The starting design is a 118-residue nanobody that sits against a largely helical face of its target, a contact-dependent growth inhibition system immunity protein from Burkholderiales. All structures and binding outcomes here are computed predictions, and none comes from an assay.

Target sequence: MLDFWGGSVMGVHRILRCLFSACLNQDFDLIFGTADDAIRAFFDHGSRDEVLAAIEEIRAIVNMNLQESEAQKLILEDLGSCYYYPADWPSAALWLNHVVGLLGG

Starting nanobody: QVQLVQSGGGLVQAGGSLRLSCAASVRISSLFLVGWYRQAPGKQRELVADILGRGKINYADSGKGRFTISRDNAKNTVYLQMNRLKPEDTAVYYCHALILLSDDPDAWGQGTQVTVSS

Computed backbone of the complex, before any changes:
């Protein structure tokens, strides 16, 4: 059974939800300047364990090979990103791999 | 549901000092960042100073050398000490915090007016 949110109702992508909803919140441009700088702030000041977990969660999402509409709903609704990546990136996978790079992965 | 309650604003003559306070409903040590912004009439809200969770402090150029941000973990309070105030510091000042692992991670205080007369 396909579940856009990673197959489990409870706790799936917990660290990534934290990262996106907090650092890419509705005021991220005021607080950090850009989405990339918000991610860099998490890399610089988050715990090493949280950063590594975020990378693993991102890679798991990319490996699900979601259809683009499914990925958008996951990222923008369920994970709570206020950064609208489709305006700047042709796919969730390309943007998410970019985010992994910013996190040192 | 992080609540930030501000105090300490008001009217002061140029050259004077004010200390703004921001009391949080959660432990200050659990915040990813906490800081102060200001908004003057007709201008966009802008950063004044912040403290990231591991202690790095950033100051905007406009207040650097005159303003000091600090926190008191025992009182769950963040402070902005503003010295040598100028009329151009007149603005509404807002406390802001981010907390990870929260349903409502982005919190703003109610705002406090600071007015610096010449």
């Amino acid at each position: 059974m396909l579940d856009f949110w990673g197959g489990s109702v409870m706790g799936v992508h917990r660290i990534l939800r934290c990262l996106f909803s907090a650092c890419l919140n509705q005021d991220f441009d005021l607080i950090f300047g850009t989405a990339d700088d918000a991610i860099r702030a998490f890399f610089d000041h988050g715990s090493r364990d949280e950063v590594l977990a975020a990378i693993e969660e991102i890679r798991a999402i990319v490996n699900m090979n979601l259809q683009e509409s499914e990925a958008q709903k996951l990222i923008l609704e369920d994970l709570g990103s206020c950064y609208y990546y489709p305006a700047d990136w042709p796919s969730a996978a390309l943007w998410l791999n970019h985010v992994v790079g910013l996190l040192g992965g | 549901q992080v609540q930030l309650v501000q105090s300490g604003g008001g009217l002061v003559q140029a050259g004077g000092s004010l200390r703004l306070s921001c009391a949080a409903s959660v432990r200050i040590s659990s915040l990813f960042l906490v800081g102060w912004y200001r908004q003057a009439p007709g201008k966009q809200r802008e950063l004044v100073a912040d403290i990231l969770g591991r202690g790095k402090i950033n100051y905007a150029d406009s207040g650097k050398g005159r303003f000091t941000i600090s926190r008191d973990n025992a009182k769950n309070t963040v402070y902005l000490q503003m010295n040598r105030l100028k009329p151009e510091d007149t603005a509404v000042y807002y406390c802001h915090a981010l907390i990870l692992l929260s349903d409502d991670p982005d919190a703003w205080g109610q705002g406090t007016q600071v007015t610096v007369s010449s």

Numbering is sequential along each chain, with no antibody scheme, and residues belong to the nanobody unless assigned to the target. In CDR1, F32 lies against target C23, F42 and H45, while L33 meets the target's own F32. In CDR2, L52 and R54 rest on target H45, and R54 hydrogen-bonds to the backbone of target H45 and G46.

CDR3 sets H96 on target I31, L98 on target F32, L100 on target F42, L101 on target C18 and P105 on target A22. D106 touches target N25 and lies near target D27, which accepts a hydrogen bond from W108. W108, Y37 and R45 gather around target L30. This design is the first template, the running best from which each candidate is made and against which it is judged.

The first candidate combines F32->S, L98->V, L100->Q and L101->M, and it ranks far worse. The original side chains cover target C18, C23, F32, F42 and H45, and the candidate has no reliable pose. Smaller or more polar replacements probably leave this greasy surface poorly covered, though no single mutation can be blamed.

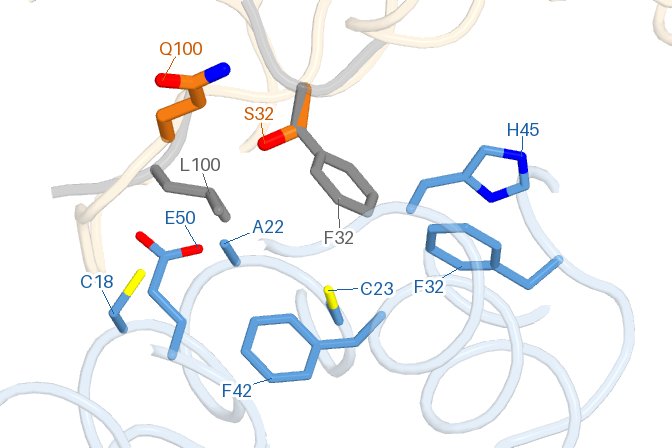
F32->S and L100->Q are overlaid on the template's pose near target C23, F42 and H45, with old side chains gray, new ones orange and target residues blue. Only one of the repeated predictions is pictured each time, with dashes for its possible hydrogen bonds; a bond that most other predictions lack is treated as absent in the text.

With K56->R, S102->G, D104->E and D106->N, predicted affinity is higher. K56 only grazes target H45, whereas R56 rests on it and forms a salt bridge with target D44. N106 removes a negative charge beside target D27 and hydrogen-bonds to both target N25 and D27. P105 also reaches target N25, although W108 loses its hydrogen bond. Positions 102 and 104 have no lasting contact before or after. Relief of charge repulsion and the new salt bridge are plausible causes, but neither is isolated. All four mutations enter the template.

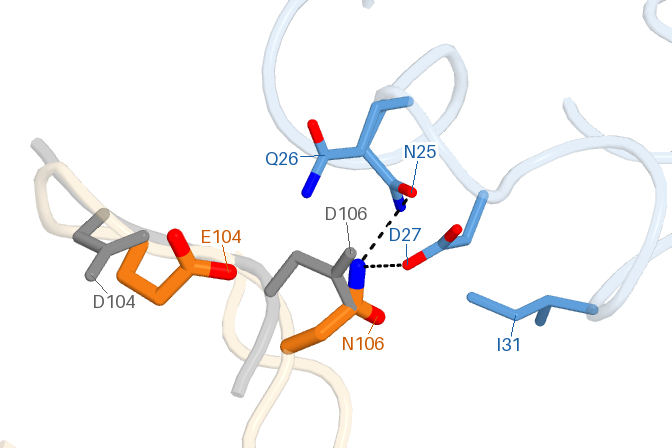
D106->N and D104->E are shown with target N25, Q26, D27 and I31.

A candidate carrying F32->W, L33->G, L101->F and N106->Y comes out far behind in the prediction. No dependable pose emerges. In the template, F32 is nestled among target C23, F32, A41, F42 and H45, where tryptophan may be too large. Glycine removes the side chain that meets target F32, and tyrosine replaces the amide bonded to target N25 and D27. L101 has only a glancing contact with target C18 to lose. These effects cannot be separated.

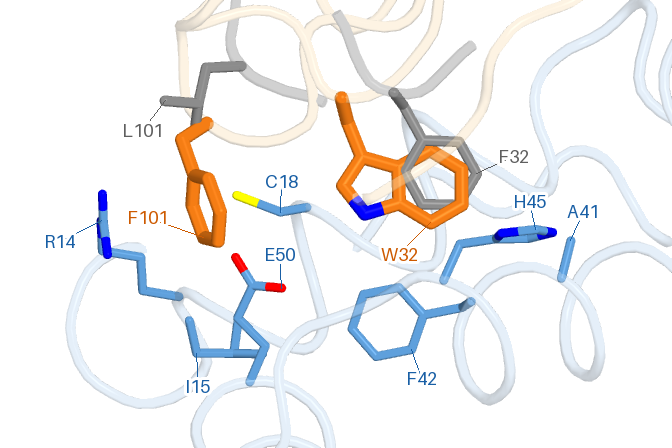
F32->W and L101->F are shown near target C18, A41, F42 and H45.

R54->G alone ranks worse. Arginine lies along target H45 and hydrogen-bonds to its backbone, while glycine scarcely reaches that residue. Losing both the packing and the bond is the likely cost, and R54 stays.

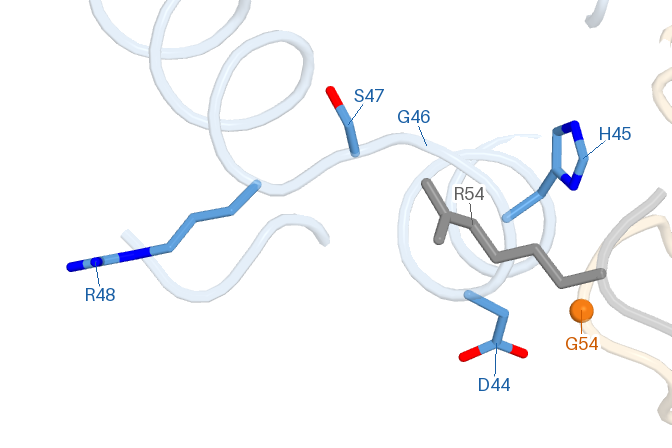
R54->G is shown beside target D44, H45 and G46.

When N106->Y is made by itself, the modelled interface deteriorates. Tyrosine trades the hydrogen bonds to target N25 and D27 for one to target Q26, and leans on target N25 and Q26. L100, L101 and P105 gain contacts with target F42, C18 and S21, respectively. However, F32 leaves target C23, R54 loses its backbone bond and R56 loses its salt bridge. The bulky ring seems to shift the nanobody, suggesting that a compact amide suits this polar loop better.

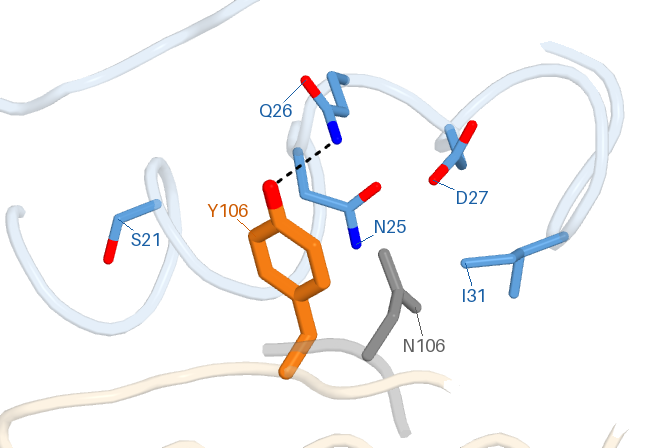
N106->Y is shown with target N25, Q26 and D27.

The pair V34->I and I99->D comes out ahead in the prediction. Neither new side chain holds a contact with the target, and of the old ones only I99 brushes target A22. Elsewhere, L100 settles on target F42, N106 fits against target N25 and W108 recovers its bond to target D27, while the R56 salt bridge and the contact of P105 with target N25 disappear. The effect may be indirect, through loop shape. Both mutations are carried forward.

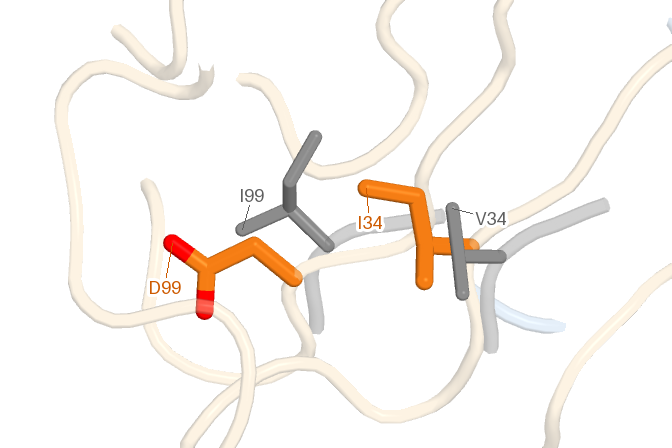
I99->D and V34->I are shown, with no target residue near enough to draw.

For L52->I, the modelled interface improves. Leucine and isoleucine both rest on target H45, so the contacts do not explain the gain. Branching closer to the backbone may fit the histidine ring more snugly or steady the strand. I52 joins the template.

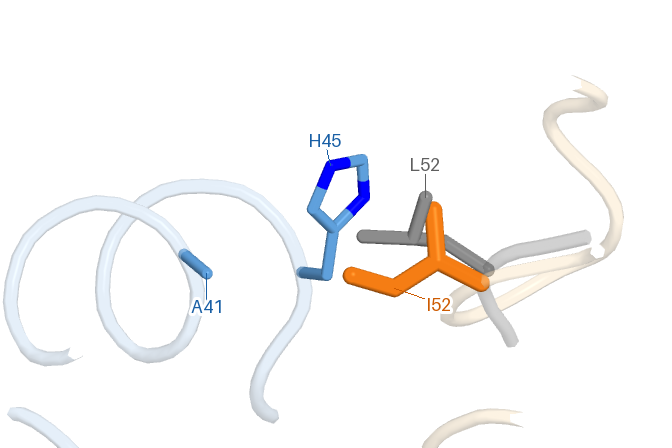
L52->I is shown next to target A41 and H45.

L33->Y gives a much lower predicted affinity. Leucine makes a nonpolar contact with target F32, and with tyrosine the nanobody has no convincing placement. Since this is a lone mutation, it points to a tight site with little room for a longer, rigid ring and its hydroxyl.

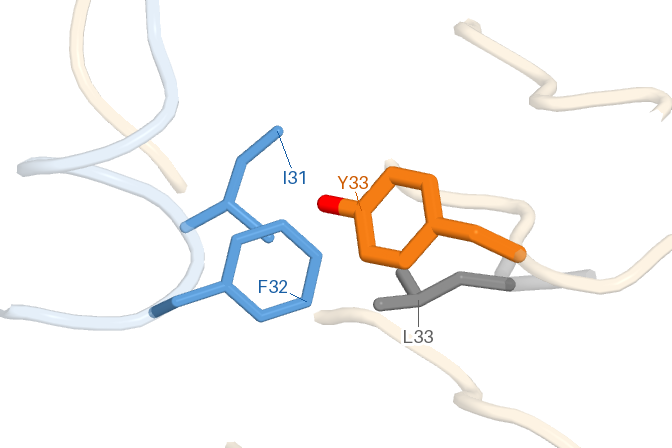
L33->Y is shown facing target I31 and F32.

The candidate with G53->T ranks far worse. Glycine sits just within reach of target H45, and threonine makes no persistent target contact. So little contact is lost that the cause may lie within CDR2, where a branched residue could disturb a backbone shape that glycine permits.

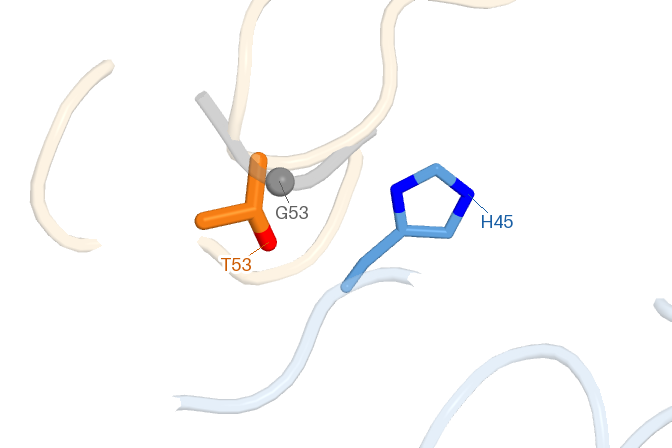
G53->T is shown near target H45.

Together, L98->Q and P105->F make the modelled interface deteriorate sharply. In the template, L98 spans target A22 and F32, and P105 also lies on target A22. The candidate's pose is too uncertain to read. Glutamine brings a polar group to a nonpolar patch, and phenylalanine replaces a compact, loop-stiffening residue with a bulky one. Either could be responsible.

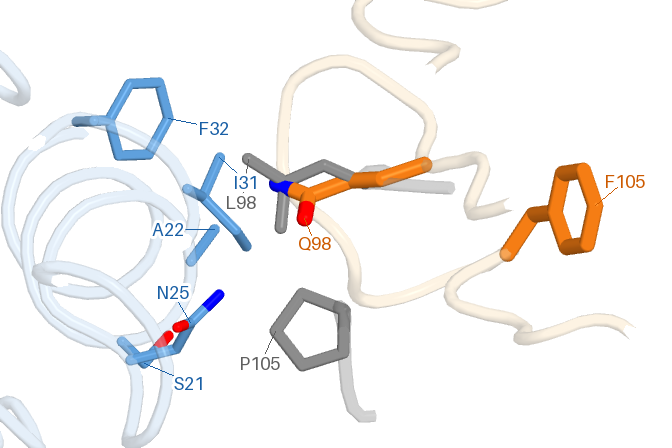
L98->Q and P105->F are shown around target S21, A22 and F32.

Pairing I52->S with L98->H puts the candidate far behind in the prediction. It cannot be placed reliably on the target. Serine offers much less surface to target H45 than isoleucine does, and histidine is more polar and less pliable than the leucine between target A22 and F32. Hydrophobic packing probably suffers, at one site or both.

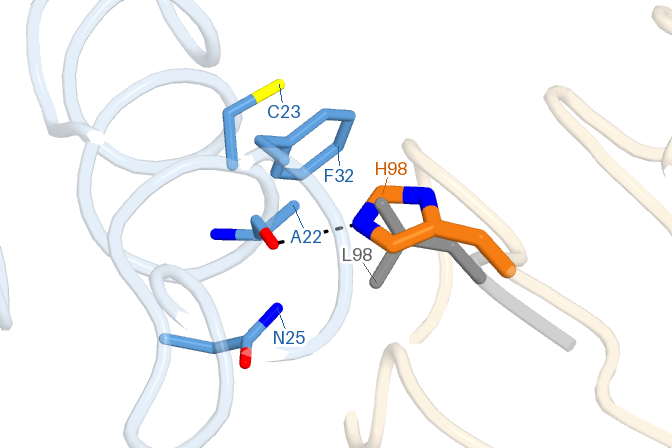
L98->H is shown with target A22, C23, N25 and F32.

Predicted affinity is far lower for the combination of F32->L, I52->P, L98->K and L100->F. The template's contacts here are with target A22, F32, F42 and H45, and no trustworthy pose replaces them. Lysine could bury a charge, proline could distort the CDR2 strand, and leucine gives up an aromatic face at position 32. The individual effects, including that of the larger residue at 100, remain hidden.

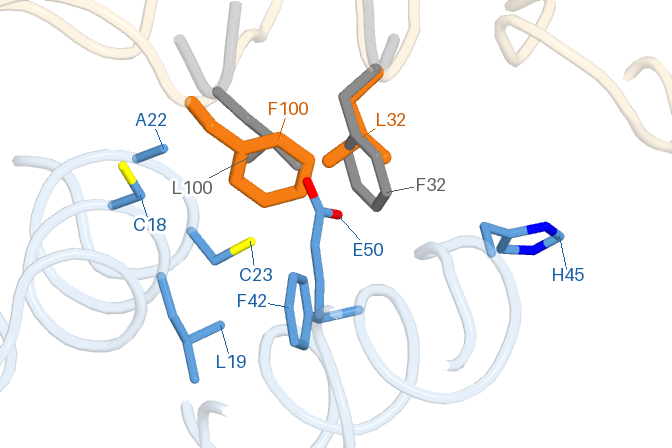
L100->F and F32->L are overlaid on the template's pose near target C18, L19, F42 and H45.

G53->A comes out behind in the prediction. Alanine turns the glancing contact with target H45 into proper packing, yet the extra contact does not pay off. Alongside the larger penalty for threonine, this suggests that position 53 needs the backbone freedom or minimal size of glycine.

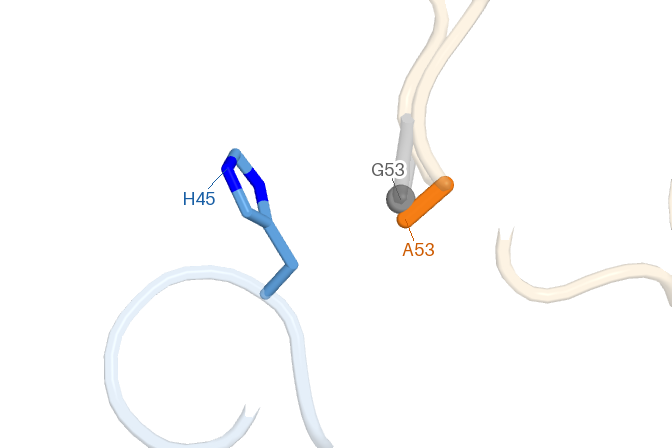
G53->A is shown beside target H45.

The set L33->M, H96->Y, P105->E and N106->E ranks far worse. These positions meet target F32, I31, A22 and the N25 and D27 pair, respectively, and the candidate finds no well-defined pose. The glutamates bring negative charge back toward target D27, which is a plausible liability, but the altered shapes at 33 and 96 may also contribute.

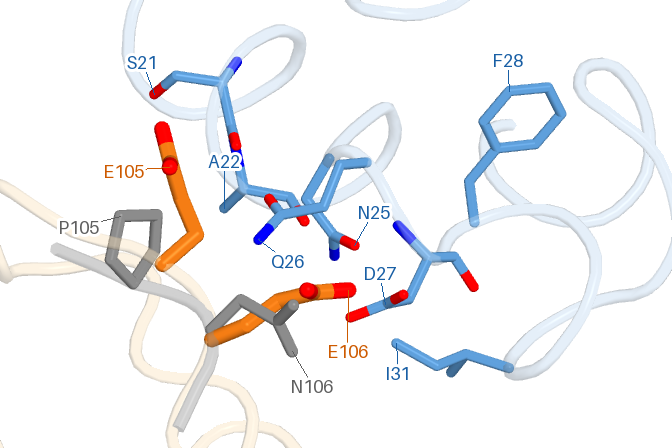
N106->E and P105->E are overlaid on the template's pose near target A22, N25 and D27.

On its own, L100->F gives a higher predicted affinity. Leucine rests on target F42, whereas phenylalanine keeps that contact and extends to target C18, L19 and E50. The ring appears to fill a mostly hydrophobic hollow between helices. The earlier candidate containing F100 therefore probably suffers from its other mutations. F100 enters the template.

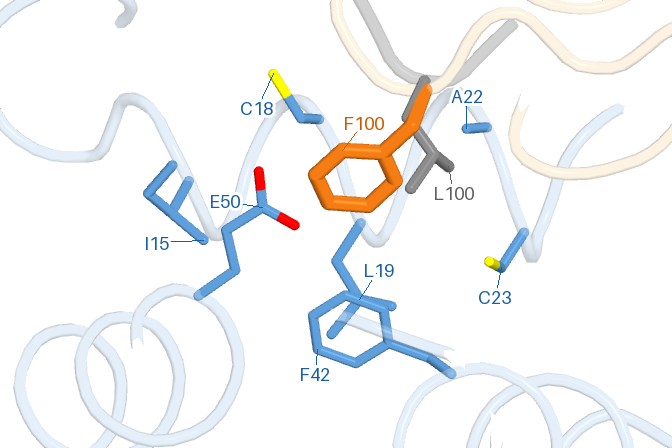
L100->F is shown among target C18, L19, F42 and E50.

With G53->T and P105->S, the modelled interface deteriorates greatly. This time threonine does lie against target H45, and the nanobody's F32 gains a contact with target F32. Serine keeps proline's contact with target A22 but loses the one with target S21. G53->T alone already carries a large penalty, so it could account for the result, and the cost of serine is unresolved.

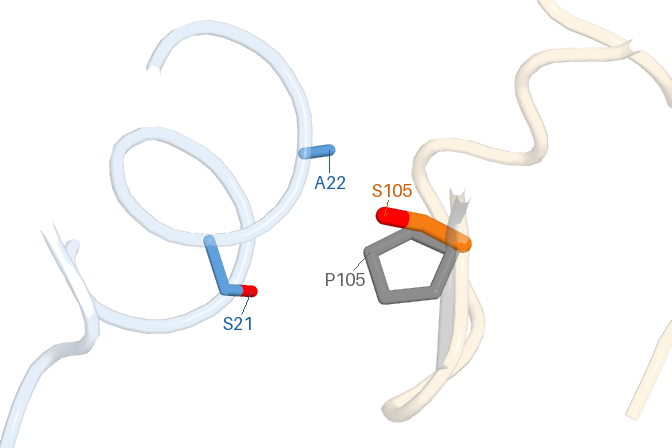
P105->S is shown next to target S21 and A22.

The best design overall carries V34->I, L52->I, K56->R, I99->D, L100->F, S102->G, D104->E and D106->N. It ranks far better than the starting design, and its interface is predicted with confidence.

Final nanobody: QVQLVQSGGGLVQAGGSLRLSCAASVRISSLFLIGWYRQAPGKQRELVADIIGRGRINYADSGKGRFTISRDNAKNTVYLQMNRLKPEDTAVYYCHALDFLGDEPNAWGQGTQVTVSS

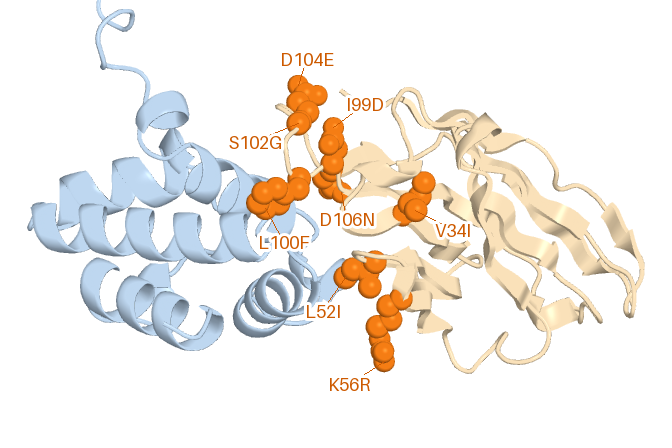
The final complex is shown with the target pale blue, the nanobody pale orange and the side chains that differ from the start as orange spheres.

For this target, the predictions favor closely fitted nonpolar side chains across the helical face. That means phenylalanine at 100 for the hollow by target C18, L19 and F42, isoleucine at 52 against target H45, and leucine at 33 against target F32. F32, H96, L98 and P105 also carry the interface, although they are changed only in combinations, so their individual requirements are less certain. Y37, R45 and W108 cover target L30 and are never varied.

At the polar edges, the predictions favor a small neutral hydrogen-bonding residue, asparagine, at 106 beside target N25 and D27. R56 remains against target H45, without its salt bridge. Arginine is preferred to glycine at 54, though it is not among the final design's steady contacts, and glycine is the best residue tried at 53. The changes to avoid are tyrosine at 33 or 106, added bulk at 53 and, on the weaker evidence of combined mutations, polar residues at 98 or negative charge near target D27.